Talking through a nanobody against the ribosome-associated translation inhibitor RaiA

The surface our binder covers belongs to RaiA from Actinomycetota, the ribosome-associated translation inhibitor. It is a sheet edge with helix beside it, and it is chemically mixed: greasy side chains sit among many charged ones, both basic and acidic. The binder is a nanobody. Everything I say about binding comes from computed structures, and nothing here has been measured. Here are the two chains.

Target, RaiA: MDLVMKSRGTRITDHMRTTAARKLSRLERMEPRVLRLEVEILTERNPRLGGIKRVEGALETPRRTFRAKAQGDDVDSALDQLVEKLERQVRDHNTKRRTQLISGGGRLKSSKGGQEPAGSP

Starting nanobody: DVQLVESGGGLVQPGGSLRLSCAASGRDFSTRAMGWFRQAPGKEREFVVAISSKDDLYDAVSLEGRFTISRDNAKNTVYLQINSLRPEDTAVYYCASRRSEDEFGMSRAALYDYWGQGTLVTVSS

Backbone model:
Amino acid sequence: MDLVMKSRGTRITDHMRTTAARKLSRLERMEPRVLRLEVEILTERNPRLGGIKRVEGALETPRRTFRAKAQGDDVDSALDQLVEKLERQVRDHNTKRRTQLISGGGRLKSSKGGQEPAGSP
Amino acid sequence: DVQLVESGGGLVQPGGSLRLSCAASGRDFSTRAMGWFRQAPGKEREFVVAISSKDDLYDAVSLEGRFTISRDNAKNTVYLQINSLRPEDTAVYYCASRRSEDEFGMSRAALYDYWGQGTLVTVSS
């Protein structure tokens, strides 16, 4: 898996790299087929929002790319929210697939499987 | 058309530093993204760093920030500074150029249109 970080006008520190690698490794464990994860770190420029850090992520897998945006008062909190949003999208995608499989096969299996505690189909 | 010529490769000791240069031809250099890739013997080509036409920096996290890209539009030249050299950094280093408009894929070699011939960096023990 390729983990790539982007910044504009801000040096990416060793702390940011270590933090990003640690927080984003959860996504790789959840979805082992990840091909690439690109993360962009931005500083909000709107004076009313003052110093808010934005992060954007693209988690590329063979089936699809998951994208999310997050923000926080610092990079750590913004990355936490990014990970949470990407995890939710992956989980929802997996649940949707499982629900579709269960719906199609589960009604048939439930009809037949209503007898499984007493025996096989 | 863009032609890219790398220079500055050679033999270095572990822990040393090296600066590679990539001279580009073409009138649209300032509008292009530039990247460095490397390929060790028997291994697949690996993304190192890139810089967009807007000076956004992209780096491979696994390389721990030891590689720094910069560009000089007045000289049509891109540089790779390599610090804290290790034997595993031994590879042919390639300069590459692509359109800068894409938001993703700076690490994808297939998206780079033009490539240099490469310069060999050898880190001895």

On the target, keep in mind the strand from Leu3 to Ser7, the neighboring strands around Arg36 to Glu40 and Ala58 to Glu60, and the helix carrying Arg17. On the binder, we will mostly be in CDR2, around residues 54 to 59, and CDR3, around 98 to 108. The starting design is our first baseline, and its modelled pose is not one we can trust.

Mutant 1 carries two mutations, Leu57Pro in CDR2 and Phe104Val in CDR3. If the pair is tested, it should come out behind the baseline. Neither design gives a trustworthy pose, so the contacts can't tell us why. Proline is rigid and valine is smaller than phenylalanine, but we can't say which change matters. The baseline stays.

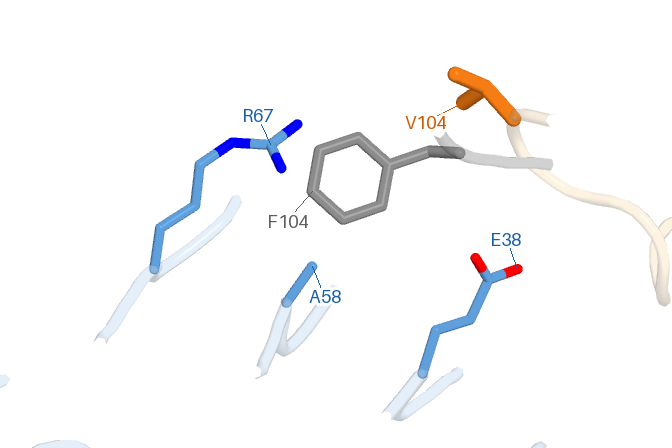
Close-up of Phe104Val, old side chain gray and new one orange, with the target's Glu38, Ala58 and Arg67 in blue. Dashes in these pictures mark polar contacts in a single prediction; the text follows the consensus of the predictions, so the two can differ.

Mutant 2 also changes CDR2, with Leu57Phe and Asp59Glu. Were the binder to take on both, the expected result would be an improvement in binding. Now a pose appears. Phe57 pairs backbone to backbone with the target's Ser7, and Glu59 does the same with Met5, while its side chain packs against Ile12 and forms a salt bridge with Arg17. Glutamate's extra length may help it reach that arginine, though the two mutations aren't separated. Both carry forward into the new baseline.

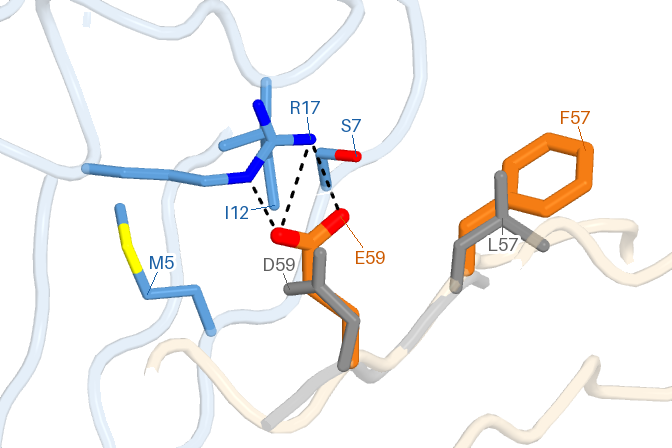
Close-up of Asp59Glu and Leu57Phe, with the target's Met5, Ser7, Ile12 and Arg17.

Mutant 3 pairs Phe57Leu with Ser107Phe in CDR3. Predicted binding strength for this variant seems lower than for the baseline. Leu57 keeps the backbone bond to the target's Ser7. Ser107 had packed against Val4; Phe107 still does, and adds Arg36 and Glu38. More contact, then, but a worse prediction, and the contacts don't explain it. The baseline stays.

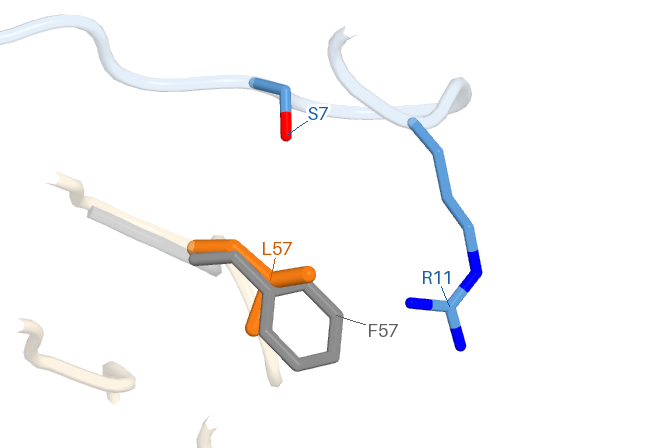
Close-up of Phe57Leu, with the target's Ser7 and Arg11.

Mutant 4 combines Phe57Met with Arg98Leu, the latter at the base of CDR3. Applied to the baseline, the pair is predicted to be binding-neutral. Met57 holds the same backbone bond to the target's Ser7, and residue 98 has no steady target contact before or after. Phe104 newly packs on the target's Glu38 and Ala58, with no net gain to show for it. We keep the baseline.

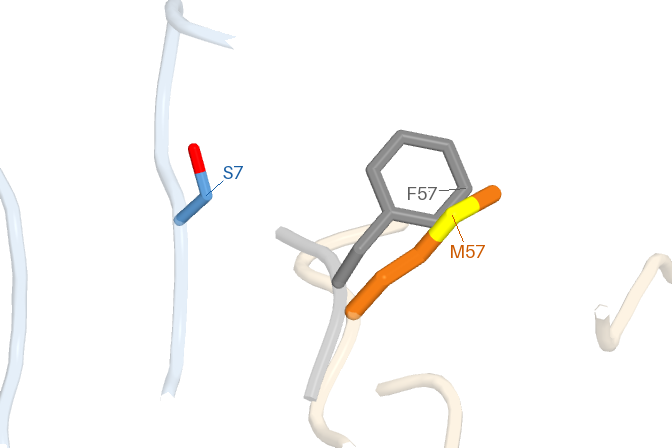
Close-up of Phe57Met, with the target's Ser7.

Mutant 5 brings Tyr58Arg in CDR2 and Glu103Phe in CDR3. The thing to know about this pair is that it is predicted to weaken the interaction with the target, and by a large margin. In the baseline, Tyr58 packs on the target's Lys6 and Glu103 forms a salt bridge with that same lysine. The variant has no dependable pose. A likely reason is charge: arginine adds a positive group near Lys6, and phenylalanine removes a negative one. The baseline stands.

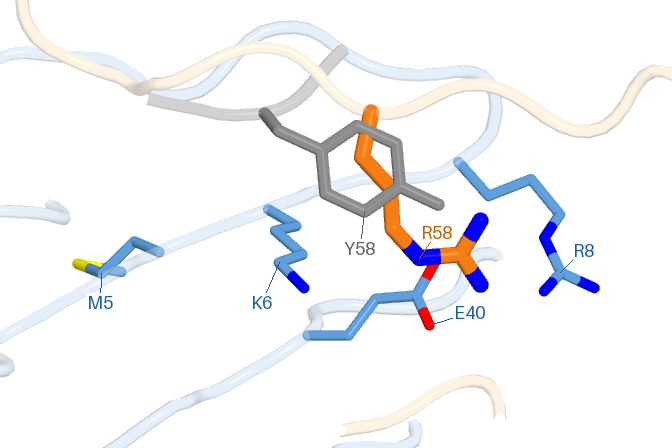
Close-up of Tyr58Arg, with the target's Met5, Lys6, Arg8 and Glu40.

Mutant 6 returns to Phe57Leu, this time with Ser107Gly. Predicted affinity following the two mutations turns out about unchanged. Leu57 again keeps the backbone bond to the target's Ser7. Ser107 gives up its packing on Val4, and Gly107 offers a backbone hydrogen bond to Arg36 instead. Phe104 also picks up Glu38 and Ala58. Perhaps position 57 works mainly through its backbone, which would leave its side chain some freedom. The baseline is kept.

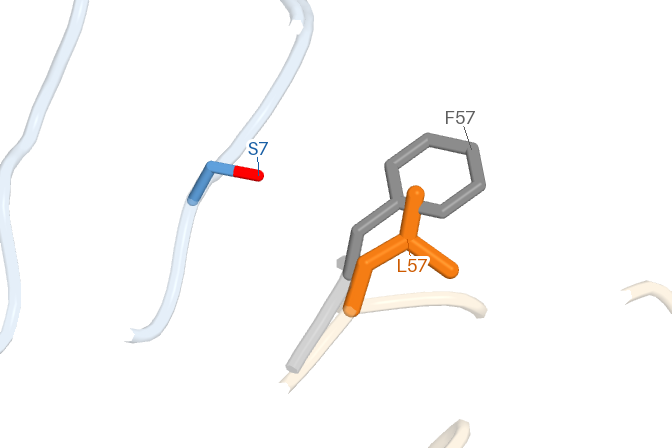
Close-up of Phe57Leu, with the target's Ser7.

Mutant 7 has Asp102Lys and Gly105Ser, both in CDR3. If the pair is tested, it should come out ahead of the baseline. Residue 102 makes no steady contact either way. Gly105 only grazes the target's Glu38, whereas Ser105 hydrogen-bonds to it through its backbone, and Phe104 now packs on Ala58 as well. Those contacts may contribute, but the mutations came together, so neither takes the credit. Lys102 and Ser105 join the baseline.

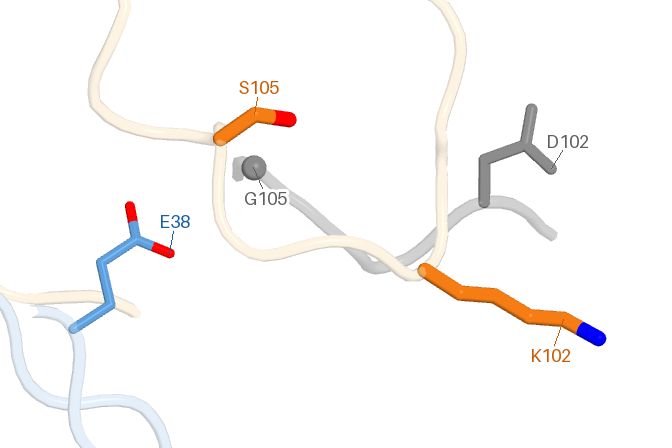
Close-up of Gly105Ser and Asp102Lys, with the target's Glu38.

Mutant 8 combines Glu59Asp with Phe104Tyr. Were the binder to take on both, the predicted result would be a large loss of binding. Asp59 keeps the backbone bond to the target's Met5 and the salt bridge to Arg17, but loses Ile12. Phe104 had packed on Glu38, Glu40 and Ala58; Tyr104 scarcely meets Glu38. Tyrosine's added hydroxyl may sit poorly where phenylalanine fitted, though the shorter acid could matter too. No change to the baseline.

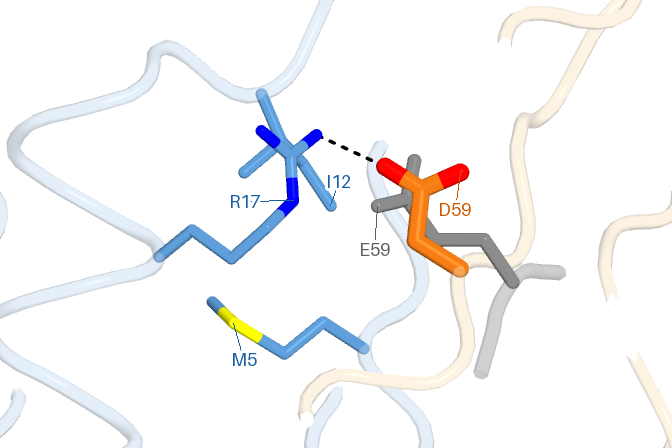
Close-up of Glu59Asp, with the target's Met5, Ile12 and Arg17.

Mutant 9 is a single mutation, Ser105Glu. Predicted binding strength seems lower than for the baseline. The backbone hydrogen bond from Ser105 to the target's Glu38 disappears, leaving Glu105 with only a glancing touch there. Val61, at the end of CDR2, also stops packing on Arg17. The simplest inference is repulsion, one glutamate facing another. The baseline stays.

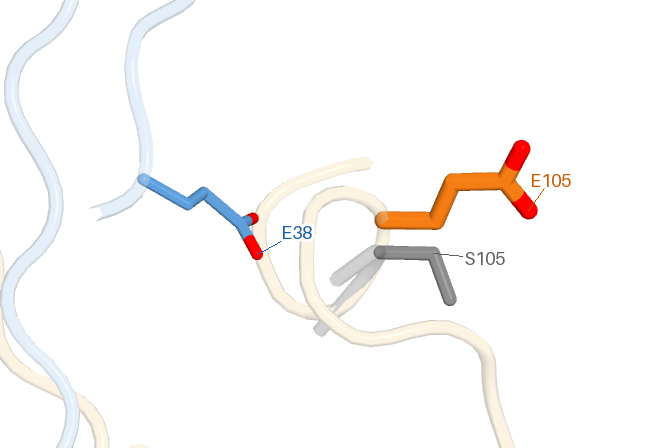
Close-up of Ser105Glu, with the target's Glu38.

Mutant 10 is another single, Asp56Gln in CDR2. Applied to the baseline, it is predicted to disfavor binding strongly. Asp56 packs on the target's Lys6 and Arg8 and forms salt bridges with both. Gln56 still packs on them, but has only a hydrogen bond to Lys6, and Tyr58 loses Val4. Glutamine is similar in polarity but carries no charge, and that missing charge is the probable cost. We keep Asp56.

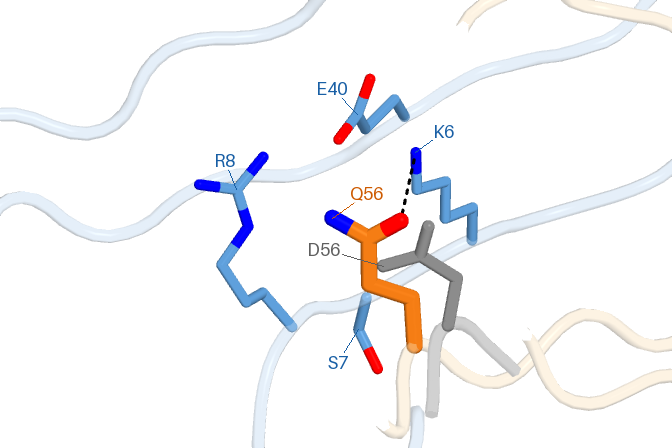
Close-up of Asp56Gln, with the target's Lys6, Ser7, Arg8 and Glu40.

Mutant 11 tries Arg98Leu by itself. The thing to know about this mutation is that it is predicted to strengthen the interaction with the target, and by a lot. Yet residue 98 has no steady target contact before or after. Around it, Glu103 now packs on the target's Ala58 and pairs with Arg67, and Phe104 adds Arg36. Against that, Ser105 loses its bond to Glu38, Ser107 its bond to Arg36, and Arg108 its salt bridge to Glu60. The effect looks indirect, and the contacts don't settle its cause. Leu98 enters the baseline.

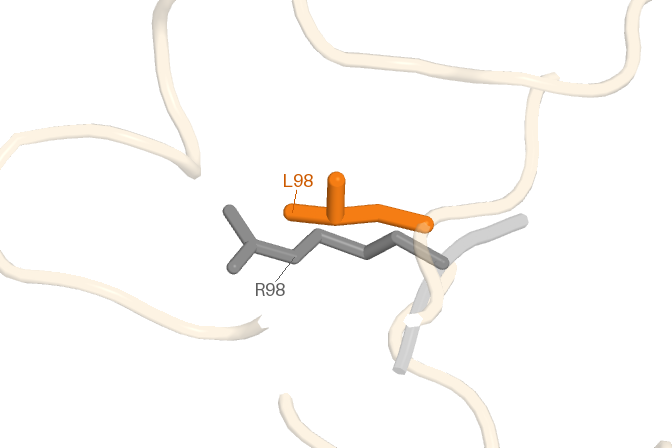
Close-up of Arg98Leu, with no target residue close enough to be drawn.

Mutant 12 is Arg108Glu, late in CDR3. Predicted affinity following this mutation turns out far lower. That may surprise you: Arg108 packs on the target's Arg36 despite the like charge, and Glu108 makes a salt bridge with it. Glu103 does lose its packing on Ala58, but that hardly accounts for so large a drop. The contacts leave this one open. Arg108 remains.

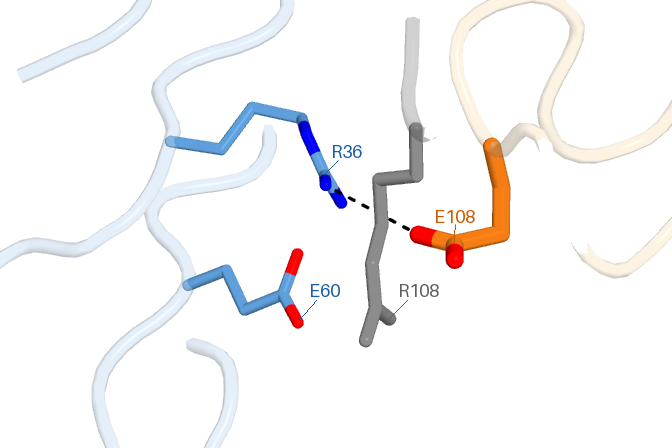
Close-up of Arg108Glu, with the target's Arg36 and Glu60.

Mutant 13 pairs Asp55Trp with Glu59Tyr, both in CDR2. If the two are tested together, they should come out behind the baseline. Asp55 hardly meets the target's Ser7 and Arg8, while Trp55 gains a backbone pairing with Gly9. Tyr59 keeps Met5 and Ile12 and packs on Arg17, but the salt bridge is gone. Phe57 and Val61 gain packing; Glu103 loses Ala58. Losing the charge pair at Arg17 may outweigh the gains. The baseline holds.

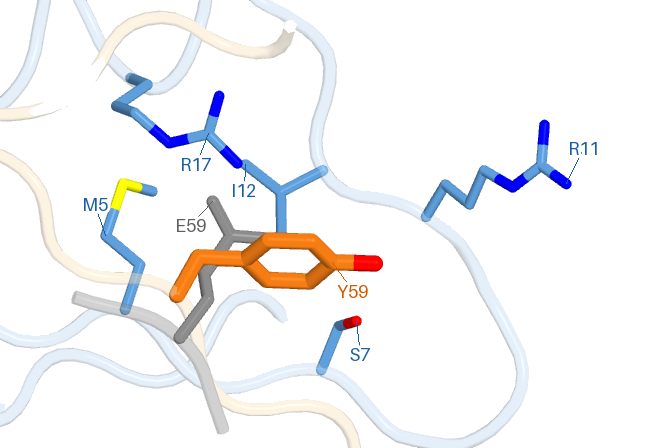
Close-up of Glu59Tyr, with the target's Met5, Ser7, Arg11, Ile12 and Arg17.

Mutant 14 has Lys54Glu and Tyr58Met. Were the binder to take on both, the predicted result would be a large loss of binding. Lys54's backbone hydrogen bond to the target's Arg8 vanishes. Met58 still packs on Val4, Lys6 and Glu38, but can't replace tyrosine's hydrogen bond to Lys6. Asp56 loses its salt bridge to Lys6, and Glu103 loses both Ala58 and Arg67. New contacts from Met106 and Arg108 don't appear to compensate. The baseline stays.

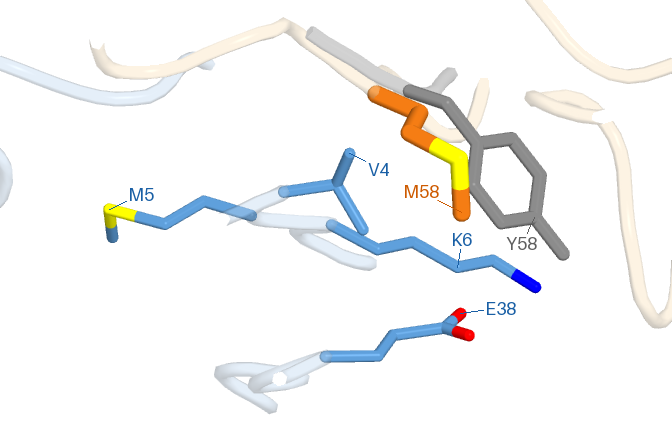
Close-up of Tyr58Met, with the target's Val4, Met5, Lys6 and Glu38.

Mutant 15 joins Glu59Leu and Phe104Ile. Predicted binding strength for this variant seems far lower than for the baseline. Glu59 had its salt bridge to the target's Arg17, and Phe104 packed broadly, from Arg36 to Glu38 and from Ala58 to Glu60, plus Thr65. The variant yields no reliable pose. Leucine lacks the charge and isoleucine lacks the aromatic ring, so either could be to blame. Nothing carries forward.

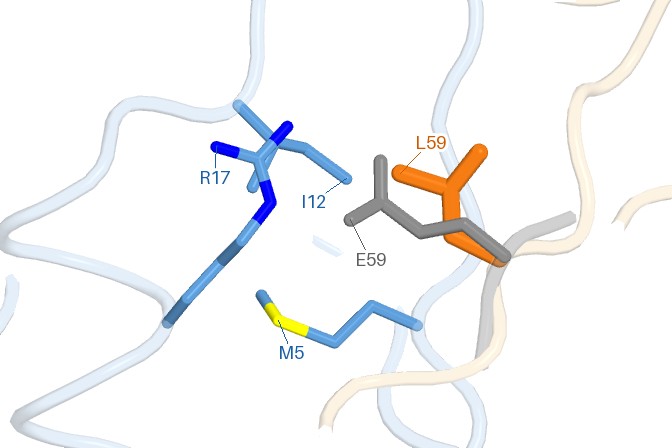
Close-up of Glu59Leu, the variant laid onto the earlier design's pose, with the target's Met5, Ile12 and Arg17.

Mutant 16 takes Phe57Val with Glu59Lys. Applied to the baseline, the pair is predicted to disfavor binding. Val57 keeps the backbone bond to the target's Ser7. Lys59 keeps its own to Met5, but loses Ile12 and the salt bridge to Arg17. Lysine puts positive charge near positive charge, a plausible reason for the loss. The baseline is unchanged.

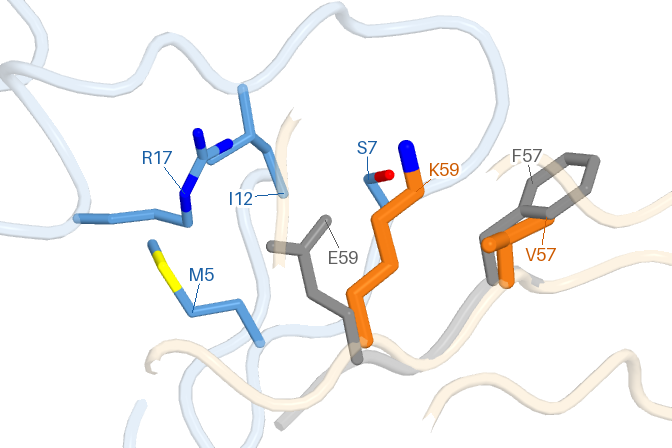
Close-up of Glu59Lys and Phe57Val, with the target's Met5, Ser7, Ile12 and Arg17.

Mutant 17 is Tyr58Val alone. The thing to know about this mutation is that it is predicted to weaken the interaction with the target. Tyr58 packs on Val4, Lys6 and Glu38 and hydrogen-bonds to Lys6; Val58 keeps only the packing on Lys6. Asp56 also loses its salt bridge to Lys6, and Glu103 its packing on Ala58. Valine is smaller and has no hydroxyl, which fits the loss. Tyr58 stays.

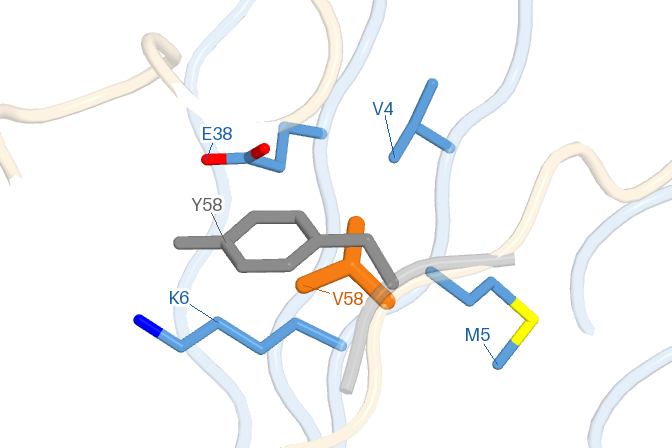
Close-up of Tyr58Val, with the target's Val4, Met5, Lys6 and Glu38.

Mutant 18 repeats Tyr58Val and adds Glu103Arg. Predicted affinity following the pair turns out far lower. Val58 again keeps only Lys6, and Arg103 has no steady contact where Glu103 had paired with the target's Arg67. The whole pose shifts, and Asp56, Phe104 and Arg108 each lose a contact. Arginine facing Arg67 would repel it, a likely added cost. The baseline stays.

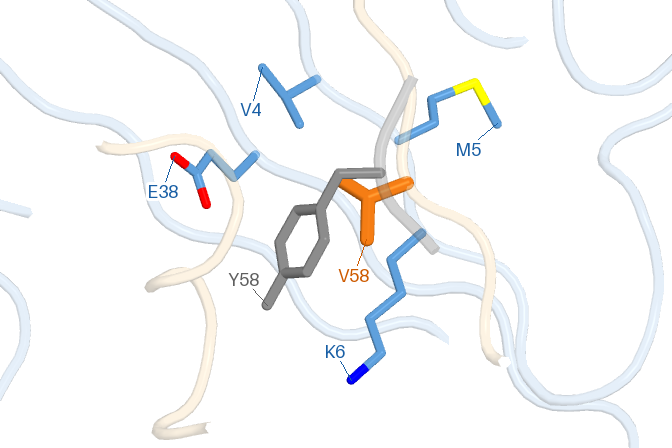
Close-up of Tyr58Val in the double mutant, with the target's Val4, Met5, Lys6 and Glu38.

So the overall best is the baseline set by mutant 11, carrying Leu57Phe, Asp59Glu, Arg98Leu, Asp102Lys and Gly105Ser. It is predicted to bind far better than the start, with a confidently modelled interface.

Final nanobody: DVQLVESGGGLVQPGGSLRLSCAASGRDFSTRAMGWFRQAPGKEREFVVAISSKDDFYEAVSLEGRFTISRDNAKNTVYLQINSLRPEDTAVYYCASLRSEKEFSMSRAALYDYWGQGTLVTVSS

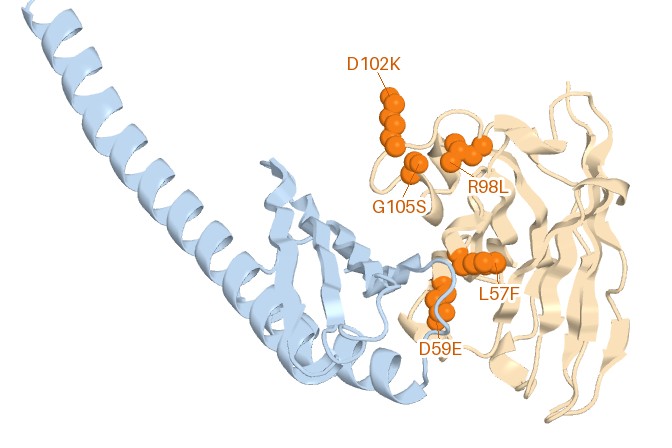
The whole final complex, target pale blue and binder pale orange, with the side chains that differ from the start as orange spheres.

What does this target want from a binder? The predictions favor acids in CDR2 facing its basic residues. Asp56, against Lys6 and Arg8, has the clearest support, since removing its charge alone is costly. Glu59, against Arg17, is the best choice seen, though its replacements always came with a second mutation. Between them, Tyr58 wants both ring and hydroxyl: valine alone does worse. Position 57 seems to need its backbone bond to Ser7 more than any particular side chain.

In CDR3, the predictions favor a large, purely greasy aromatic at 104 and an acid at 103 near Arg67, both judged only from paired mutations. Leu98 helps without touching the target, and Arg108 should not become glutamate, for reasons still unclear. Avoid an acid at 105, beside Glu38, and avoid positive charge at 58, 59 or 103, where the target is already basic.